# Changing a minibinder against nephrin

The surface this binder covers is a patch of loops, short helices and strand segments on an Ig-like C2-type domain of human nephrin, a protein of the kidney's filtration barrier. The binder is a helical miniprotein of 93 residues.

Target sequence: PAQKLWIEGPPEGQKLRAGTRVRLVCLAIGGNPEPSLMWYKDSRTVTESRLPQESRRVHLGSVEKSGSTFSRELVLVTGPSDNQAKFTCKAGQLSASTQLA

Starting binder: SDDEEFWGPFEDAEQAFNAAMYMLDAYEYVRNSEDEEERRRFRRDLRRFRRQARRFFRERGLPFEDEDDSDDEEAIVAEARRRARFLRRLLNQ

Folding the sequences together gives this model.
Amino acid sequence: PAQKLWIEGPPEGQKLRAGTRVRLVCLAIGGNPEPSLMWYKDSRTVTESRLPQESRRVHLGSVEKSGSTFSRELVLVTGPSDNQAKFTCKAGQLSASTQLA
Amino acid sequence: SDDEEFWGPFEDAEQAFNAAMYMLDAYEYVRNSEDEEERRRFRRDLRRFRRQARRFFRERGLPFEDEDDSDDEEAIVAEARRRARFLRRLLNQ
């Protein structure tokens, strides 16, 4: 199982205007088999926008491996529903969260 | 944060396009929602988007046909979809 899990993204408390493209990256060290890096917005599983790729409001990347580190990005264009939203990444029993301002 | 500016006035085509795509994505989520508050909020935002998108096109002299004053949600969404297609073409030039 993964040994460490964290999120890289905008500093906590940084104000973001609506319409801003935000990139969140979930990172995990270790894990065999490969950790599932599941993204949640508040209590709902994040799903990728069904719009064409060049127009997607929400892009959910594939799990990528670099050495013993696994990562998965979540890119979104912020909107009214994202104000104060809590984003959580989970891998097995590990969890990390960040809140958009 | 109170980002009322998300639904306009729009400063450029990219902003208008992003708002349109957000609205279209939200519609797909909300159209079958049992949450009345969520649906009511969406309808309010949809009407604001229509008003501000029409203003944006008018102020910049952008051509657009088939404006319909129907308050029908599907009609307003259809207009938003057509405006998004136009904006995408414009942004790809």

All structures and binding outcomes here are computed, not measured. Each variant is made from the best design so far, called the baseline, and every change is to the binder. The first baseline is the starting design, which has no reliably predicted position on nephrin.

## Variant 1: F6L and Y22N

Problem: Would I regret ordering F6L with Y22N, binding-wise?

Solution: Not especially; predicted binding is as poor as before. The changes remove aromatic rings from helices 1 and 2, and the binder still finds no definite position. Neither is kept.

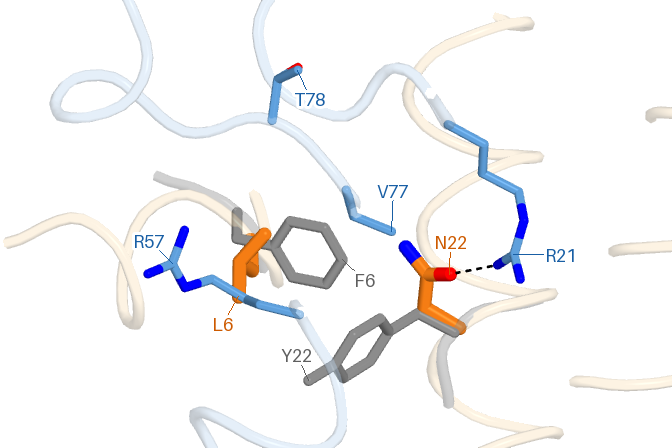
F6L and Y22N near target R21, R57, V77 and T78, with old side chains gray, new ones orange and target residues blue. In every panel, a dashed line is a polar contact in that particular model; the description keeps to bonds found in a majority of the models.

## Variant 2: F6Y

Problem: What is the expected binding outcome of F6Y relative to the baseline?

Solution: Likely comparable. Adding a hydroxyl to this helix 1 ring is not enough to settle the binder on nephrin, so the baseline stays.

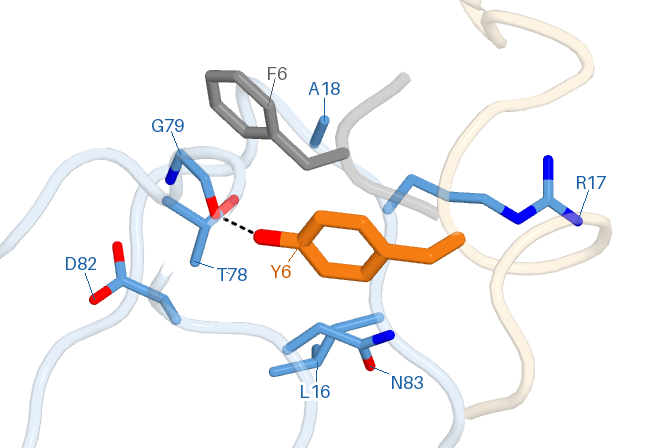
F6Y with target L16, R17, A18 and G79.

## Variant 3: E5D and E67D

Problem: Do E5D and E67D confer improved recognition of the target?

Solution: No; modelled recognition remains poor. Both changes shorten an acidic side chain while preserving its charge, in helix 1 and a loop respectively. No dependable interface appears, and both are dropped.

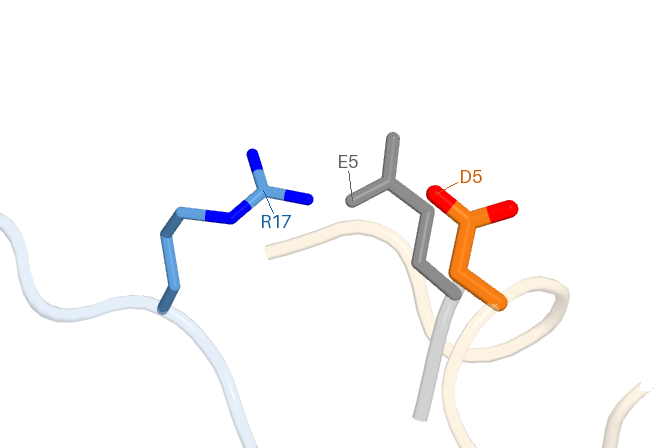
E5D with target R17.

## Variant 4: M21Y and R88L

Problem: Is the M21Y, R88L variant predicted to bind less well than the baseline?

Solution: No, equally poor binding is predicted. An added ring in helix 2 and a lost positive charge in helix 4 leave the binder's placement uncertain. The baseline stands.

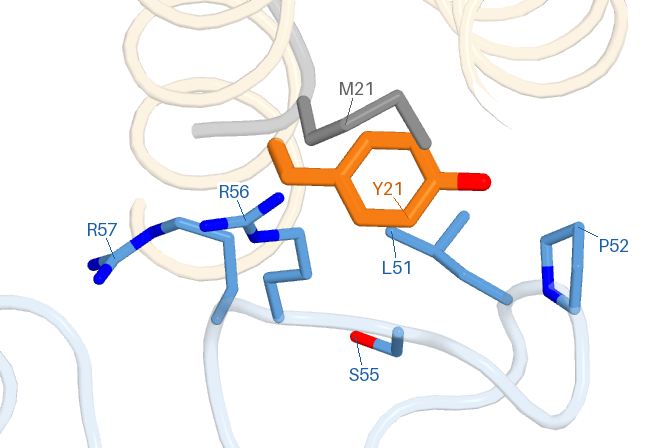
M21Y with target L51, P52, R56 and R57.

## Variant 5: D3W and F6Y

Problem: How should D3W with F6Y be ranked against the baseline?

Solution: Level with it in predicted binding. Helix 1 trades an acid for a large aromatic group and gains a hydroxyl, yet no convincing complex forms. Neither change is retained.

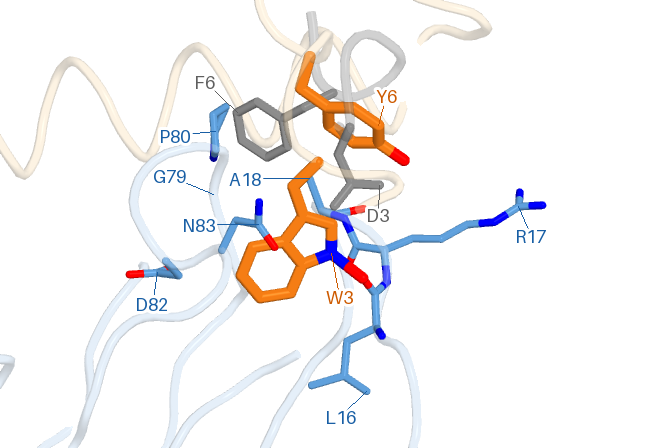
D3W and F6Y with target L16, R17, A18, P80 and N83.

## Variant 6: F6Y and F17Y

Problem: What verdict describes the predicted binding consequence of F6Y with F17Y?

Solution: Improvement. The gain is large, and the binder now has a defined position. Its Y6 lies against target L16, R17, A18, G79, P80 and N83, forming a backbone-to-backbone hydrogen bond with target A18 and a side-chain hydrogen bond to the backbone of target G79.

Binder Y17, in helix 2, makes no lasting contact with nephrin. Since F6Y alone does not help, F17Y evidently contributes, but the contacts do not explain how. This variant becomes the baseline.

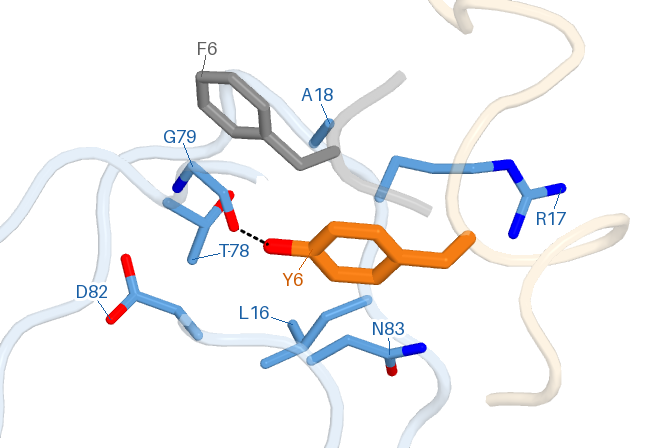
F6Y with target L16, R17, A18, G79 and N83.

## Variant 7: Y6F and G8R

Problem: Is Y6F with G8R something I'd regret ordering?

Solution: No, predicted binding improves slightly. Binder F6 gives up the hydrogen bond to target G79 but keeps the same packing and its backbone bond to target A18, so the hydroxyl appears dispensable here.

In the following binder loop, G8 only grazes target R17. The new R8 rests against it and hydrogen-bonds to the backbone of target K15 and L16, which may outweigh the cost of bringing two positive charges together. Elsewhere, binder Q15 shifts its hydrogen bond from target T20 to the backbone of target A18, and binder E5 loses a salt bridge with target K15. Both changes are carried forward, with their separate effects unknown.

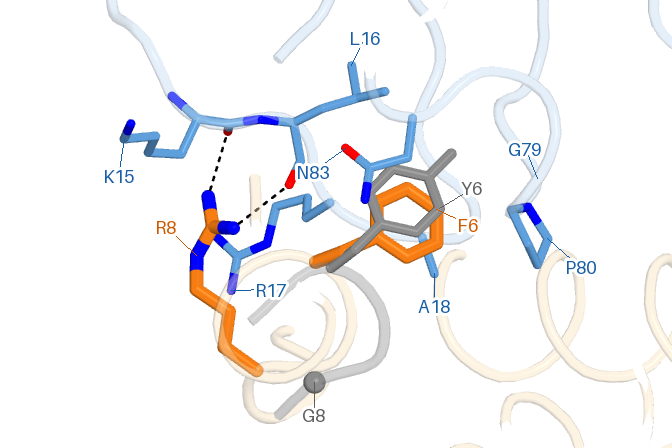
Y6F and G8R with target K15, L16, R17, A18 and G79.

## Variant 8: R8G and E67D

Problem: What binding outcome is expected for R8G with E67D?

Solution: Likely much impaired. The binder no longer has a reliable placement. Glycine cannot replace the side-chain bonds from binder R8 to target K15 and L16, and it may loosen the loop. Binder E67 has no stable target contact, so R8G is the likelier cause, though it is not tested alone. Both are discarded.

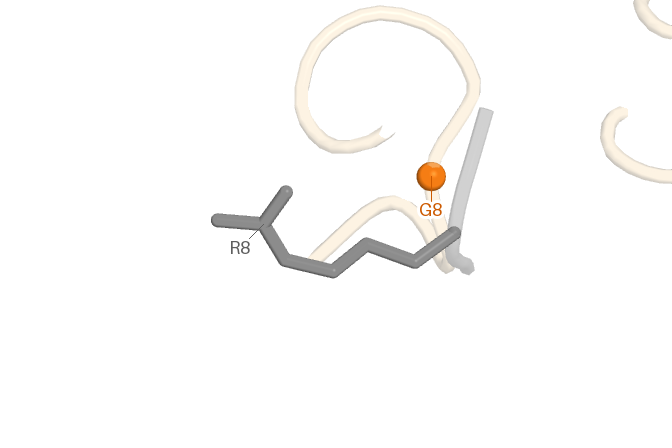
R8G, with no target residue near enough to draw.

## Variant 9: M21E

Problem: Does M21E confer improved recognition of the target?

Solution: Yes, modelled recognition improves. This helix 2 position hydrogen-bonds through its backbone to target R57 both before and after, so no new contact explains the gain. Plausibly, a negative side chain suits the positive neighborhood of target R56 and R57 even without a salt bridge. M21E joins the baseline.

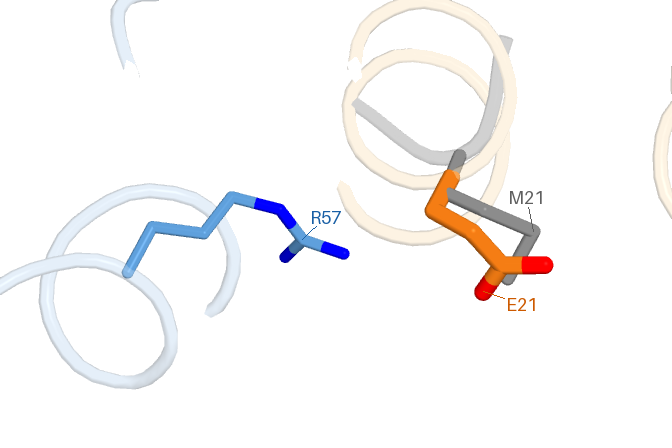
M21E with target R57.

## Variant 10: D2S and A26H

Problem: Is weaker binding predicted for D2S with A26H?

Solution: No, comparable binding is expected. In helix 1, the backbone hydrogen bond from binder D2 to target N83 gives way to light contact with target N83 and Q84. In helix 2, A26 sits against target Q53, whereas H26 merely brushes target E54. New hydrogen bonds from binder S1 to target L16, N83 and Q84 may compensate. The baseline is unchanged.

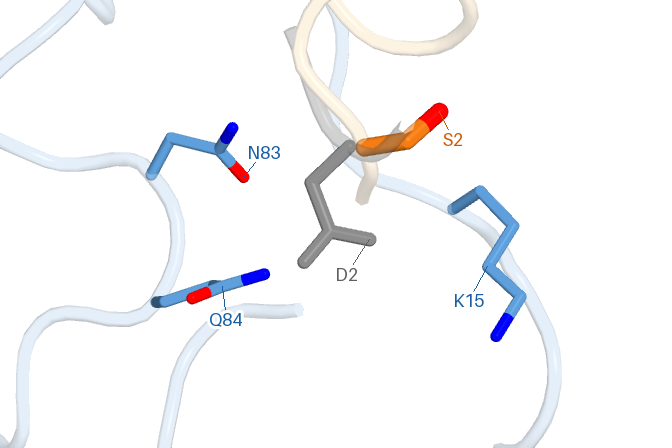
D2S with target K15, N83 and Q84.

## Variant 11: E11Y and N18Y

Problem: Where should E11Y with N18Y rank against the baseline?

Solution: Far below it in predicted binding. In the baseline, the binder's loop residue E11 forms a salt bridge with target R17, while N18 in helix 2 bonds to the backbone of target G19 and touches target V77. With bulky, neutral tyrosines at both positions, no dependable complex remains. Lost charge pairing and crowding could each contribute. Neither change is kept.

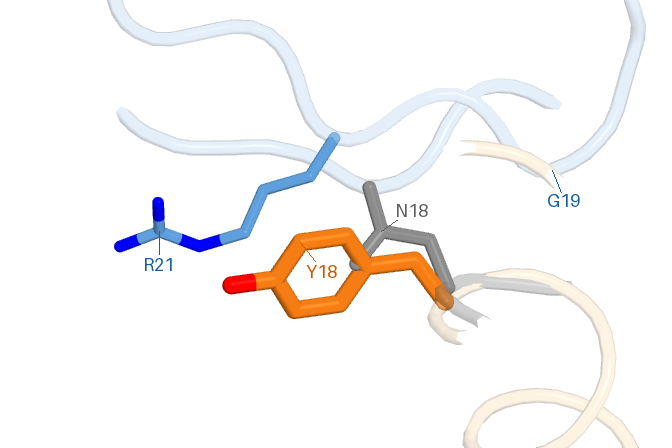
N18Y with target G19 and R21.

## Variant 12: A13P

Problem: What is the predicted binding consequence of A13P?

Solution: None. Neither alanine nor proline contacts nephrin consistently here. Proline often disrupts helices, but this position is near the start of helix 2, where it is probably easier to accommodate. Binder D2 and Y29 gain hydrogen bonds to target Q84 and R50 respectively, without evident benefit. The baseline keeps A13.

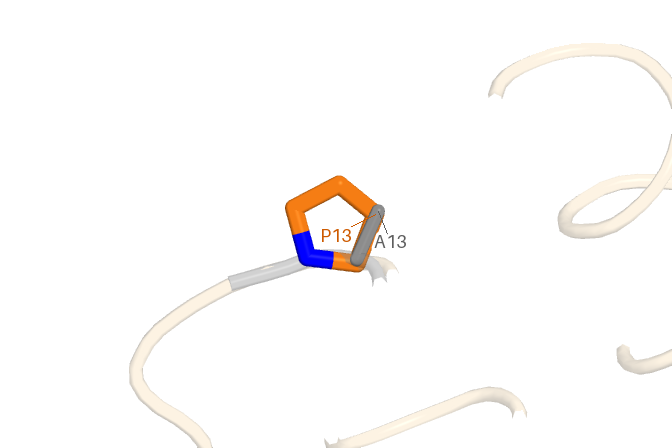
A13P, with no target residue near enough to draw.

## Variant 13: F6D

Problem: Would I regret ordering F6D, binding-wise?

Solution: Probably; predicted binding gets far worse. The ring of binder F6 spans two target segments, L16 to A18 and T78 to P80, and also reaches target N83. Aspartate is small, charged and costly to bury, which likely explains why the binder loses its defined position. F6 stays.

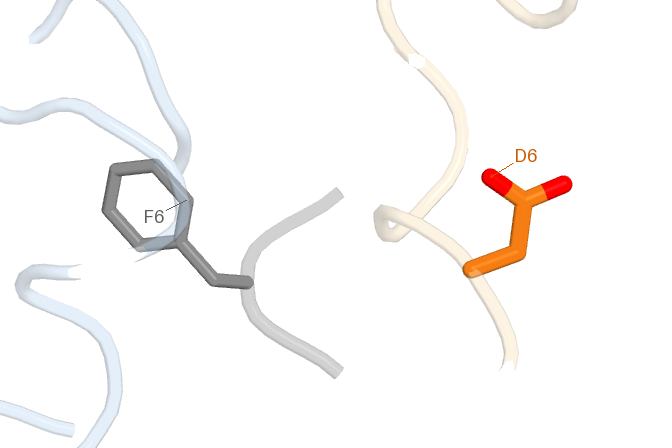
F6D, with no target residue near enough to draw.

## Variant 14: D2I

Problem: What is the expected outcome of D2I relative to the baseline?

Solution: Predicted binding is severely impaired, with no trustworthy placement. Binder D2 bonds to target N83 through its backbone, which isoleucine could also do, so that contact does not explain the result. Aspartate and the serine tolerated in variant 10 are both small, polar and suited to the start of a helix; branched, hydrophobic isoleucine may unsettle it. D2 is retained.

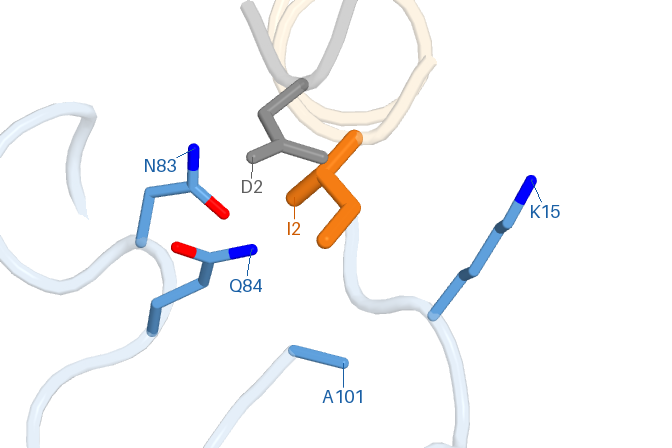
D2I with target K15, N83, Q84 and A101.

## Variant 15: E4D and E21L

Problem: Do E4D and E21L improve recognition of nephrin?

Solution: No, modelled recognition worsens greatly. Binder position 4, in helix 1, has no persistent target contact with either side chain. At binder position 21, the backbone bond to target R57 dwindles to a glancing touch, and binder D2, Q15 and Y22 each lose a contact, although others form. Losing the negative charge near target R57 fits the lesson of M21E, but E4D may share responsibility. Both are dropped.

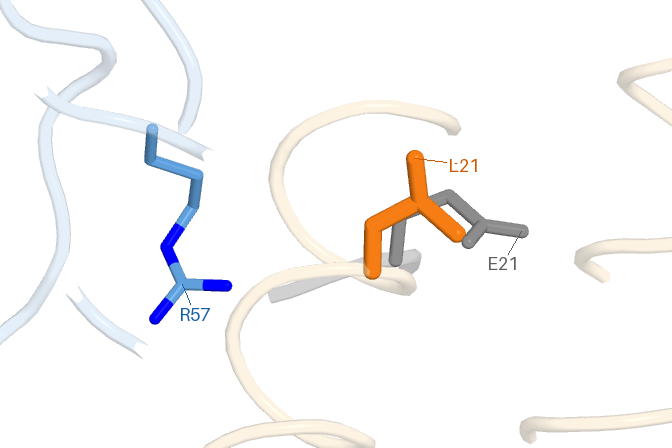
E21L with target R57.

## Variant 16: W7F and R41E

Problem: Is W7F with R41E expected to bind less well than the baseline?

Solution: Yes, much weaker binding is predicted, and the binder's position becomes uncertain. Its W7, in helix 1, lies against target A18 and P80, which a smaller ring may bridge less well. Binder R41 has no steady contact with nephrin, but reversing its charge could disturb helix 3. The two effects cannot be separated, and the baseline stands.

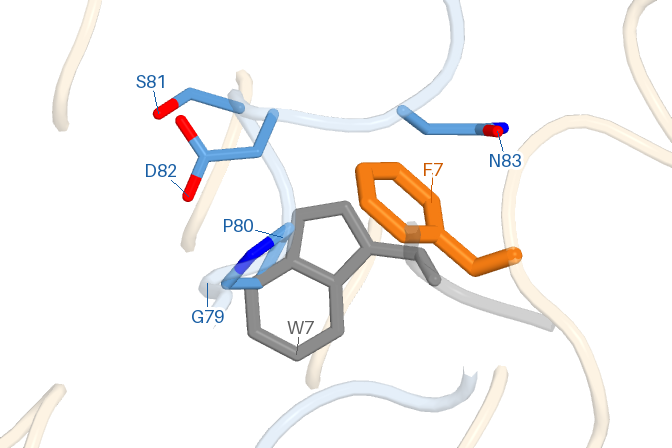
W7F with target G79, P80, S81 and N83.

## Variant 17: F6Y and Q15G

Problem: How should F6Y with Q15G be ranked against the baseline?

Solution: Far below it, with no reliable complex predicted. In the baseline, binder Q15 touches target R17, G19 and T20 and bonds to the backbone of target A18. Glycine removes that side chain and may weaken helix 2. Because tyrosine at binder position 6 packs much like phenylalanine in variant 6, Q15G is the stronger suspect, though it is not isolated. Neither is kept.

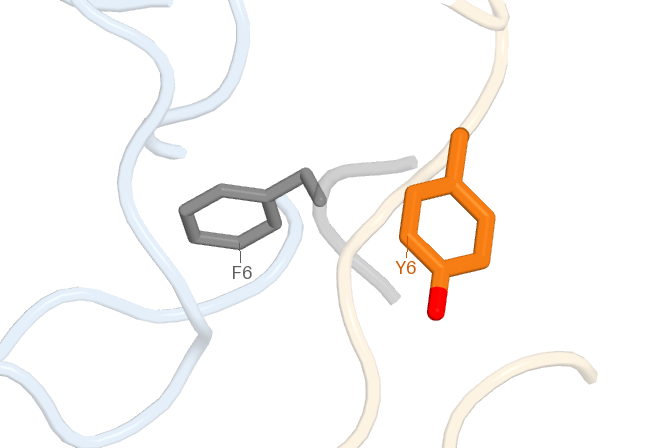
F6Y, with no target residue near enough to draw.

## Variant 18: A26L

Problem: What verdict describes the predicted binding consequence of A26L?

Solution: Decline. Binder A26 fits against target Q53, whereas leucine meets target L51 instead, and binder Y22 also loses its packing with target Q53. The larger side chain may nudge helix 2 out of place, a cost that new polar contacts elsewhere apparently do not repay. A26 stays.

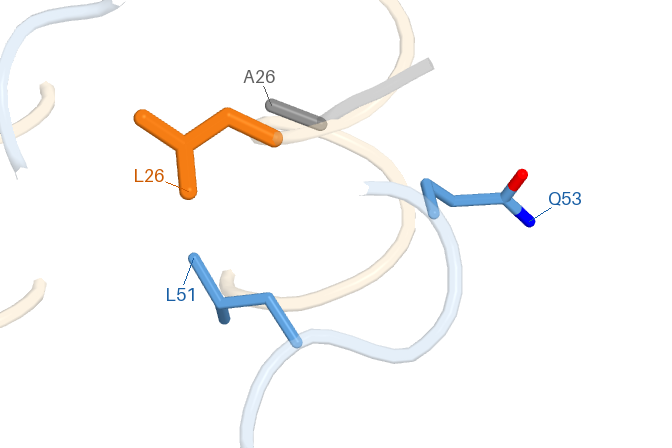
A26L with target L51 and Q53.

## Variant 19: E11Y

Problem: Is E11Y something I'd regret ordering?

Solution: Probably; predicted binding falls sharply. Tyrosine still rests against target R17, but the salt bridge is gone, as are the bonds from binder R8 to the backbone of target K15 and L16. Binder E11 may therefore also offset the repulsion between binder R8 and target R17. E11Y alone could account for the drop in variant 11, leaving the effect of N18Y unresolved. E11 is retained.

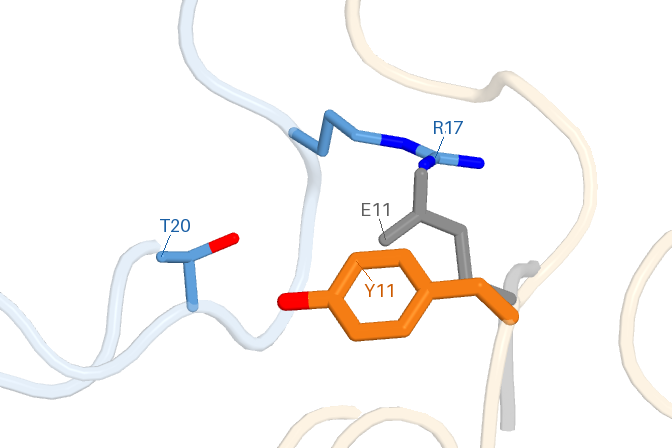
E11Y with target R17 and T20.

## The resulting design

The best design is variant 9, which carries G8R, F17Y and M21E, with position 6 back at phenylalanine. It has a confidently modelled interface and is predicted to bind far better than the start.

Final binder: SDDEEFWRPFEDAEQAYNAAEYMLDAYEYVRNSEDEEERRRFRRDLRRFRRQARRFFRERGLPFEDEDDSDDEEAIVAEARRRARFLRRLLNQ

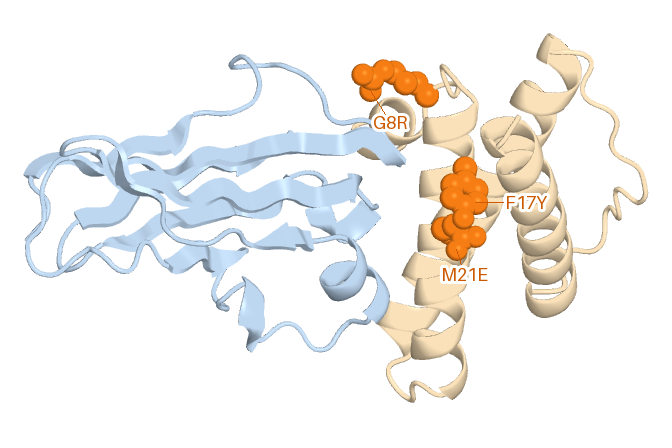
The whole final complex, with the target pale blue, the binder pale orange and side chains that differ from the start as orange spheres.

## What this target wants from a binder

The predictions favor an aromatic anchor against target L16 to A18 and T78 to P80, supplied by binder F6 with W7 beside it. Around target R17, they favor an acid at binder position 11 for the salt bridge and an arginine at position 8 that reaches the target's backbone. The amides of binder Q15 and N18 add further bonds to that backbone, although positions 7, 8, 15 and 18 are only changed alongside others.

Near target R56 and R57, the predictions favor negative charge: glutamate at binder position 21, beside the untested D25, which forms salt bridges with both arginines. Binder Y22 and Y29 extend the modelled packing over target L51 to Q53. A small polar residue suits binder position 2, alanine suits position 26, and Y17 is worth keeping despite its unexplained role.

The clearest changes to avoid, each predicted to weaken binding on its own, are aspartate in place of the ring at binder position 6, tyrosine in place of the acid at 11, isoleucine at 2 and, less severely, leucine at 26.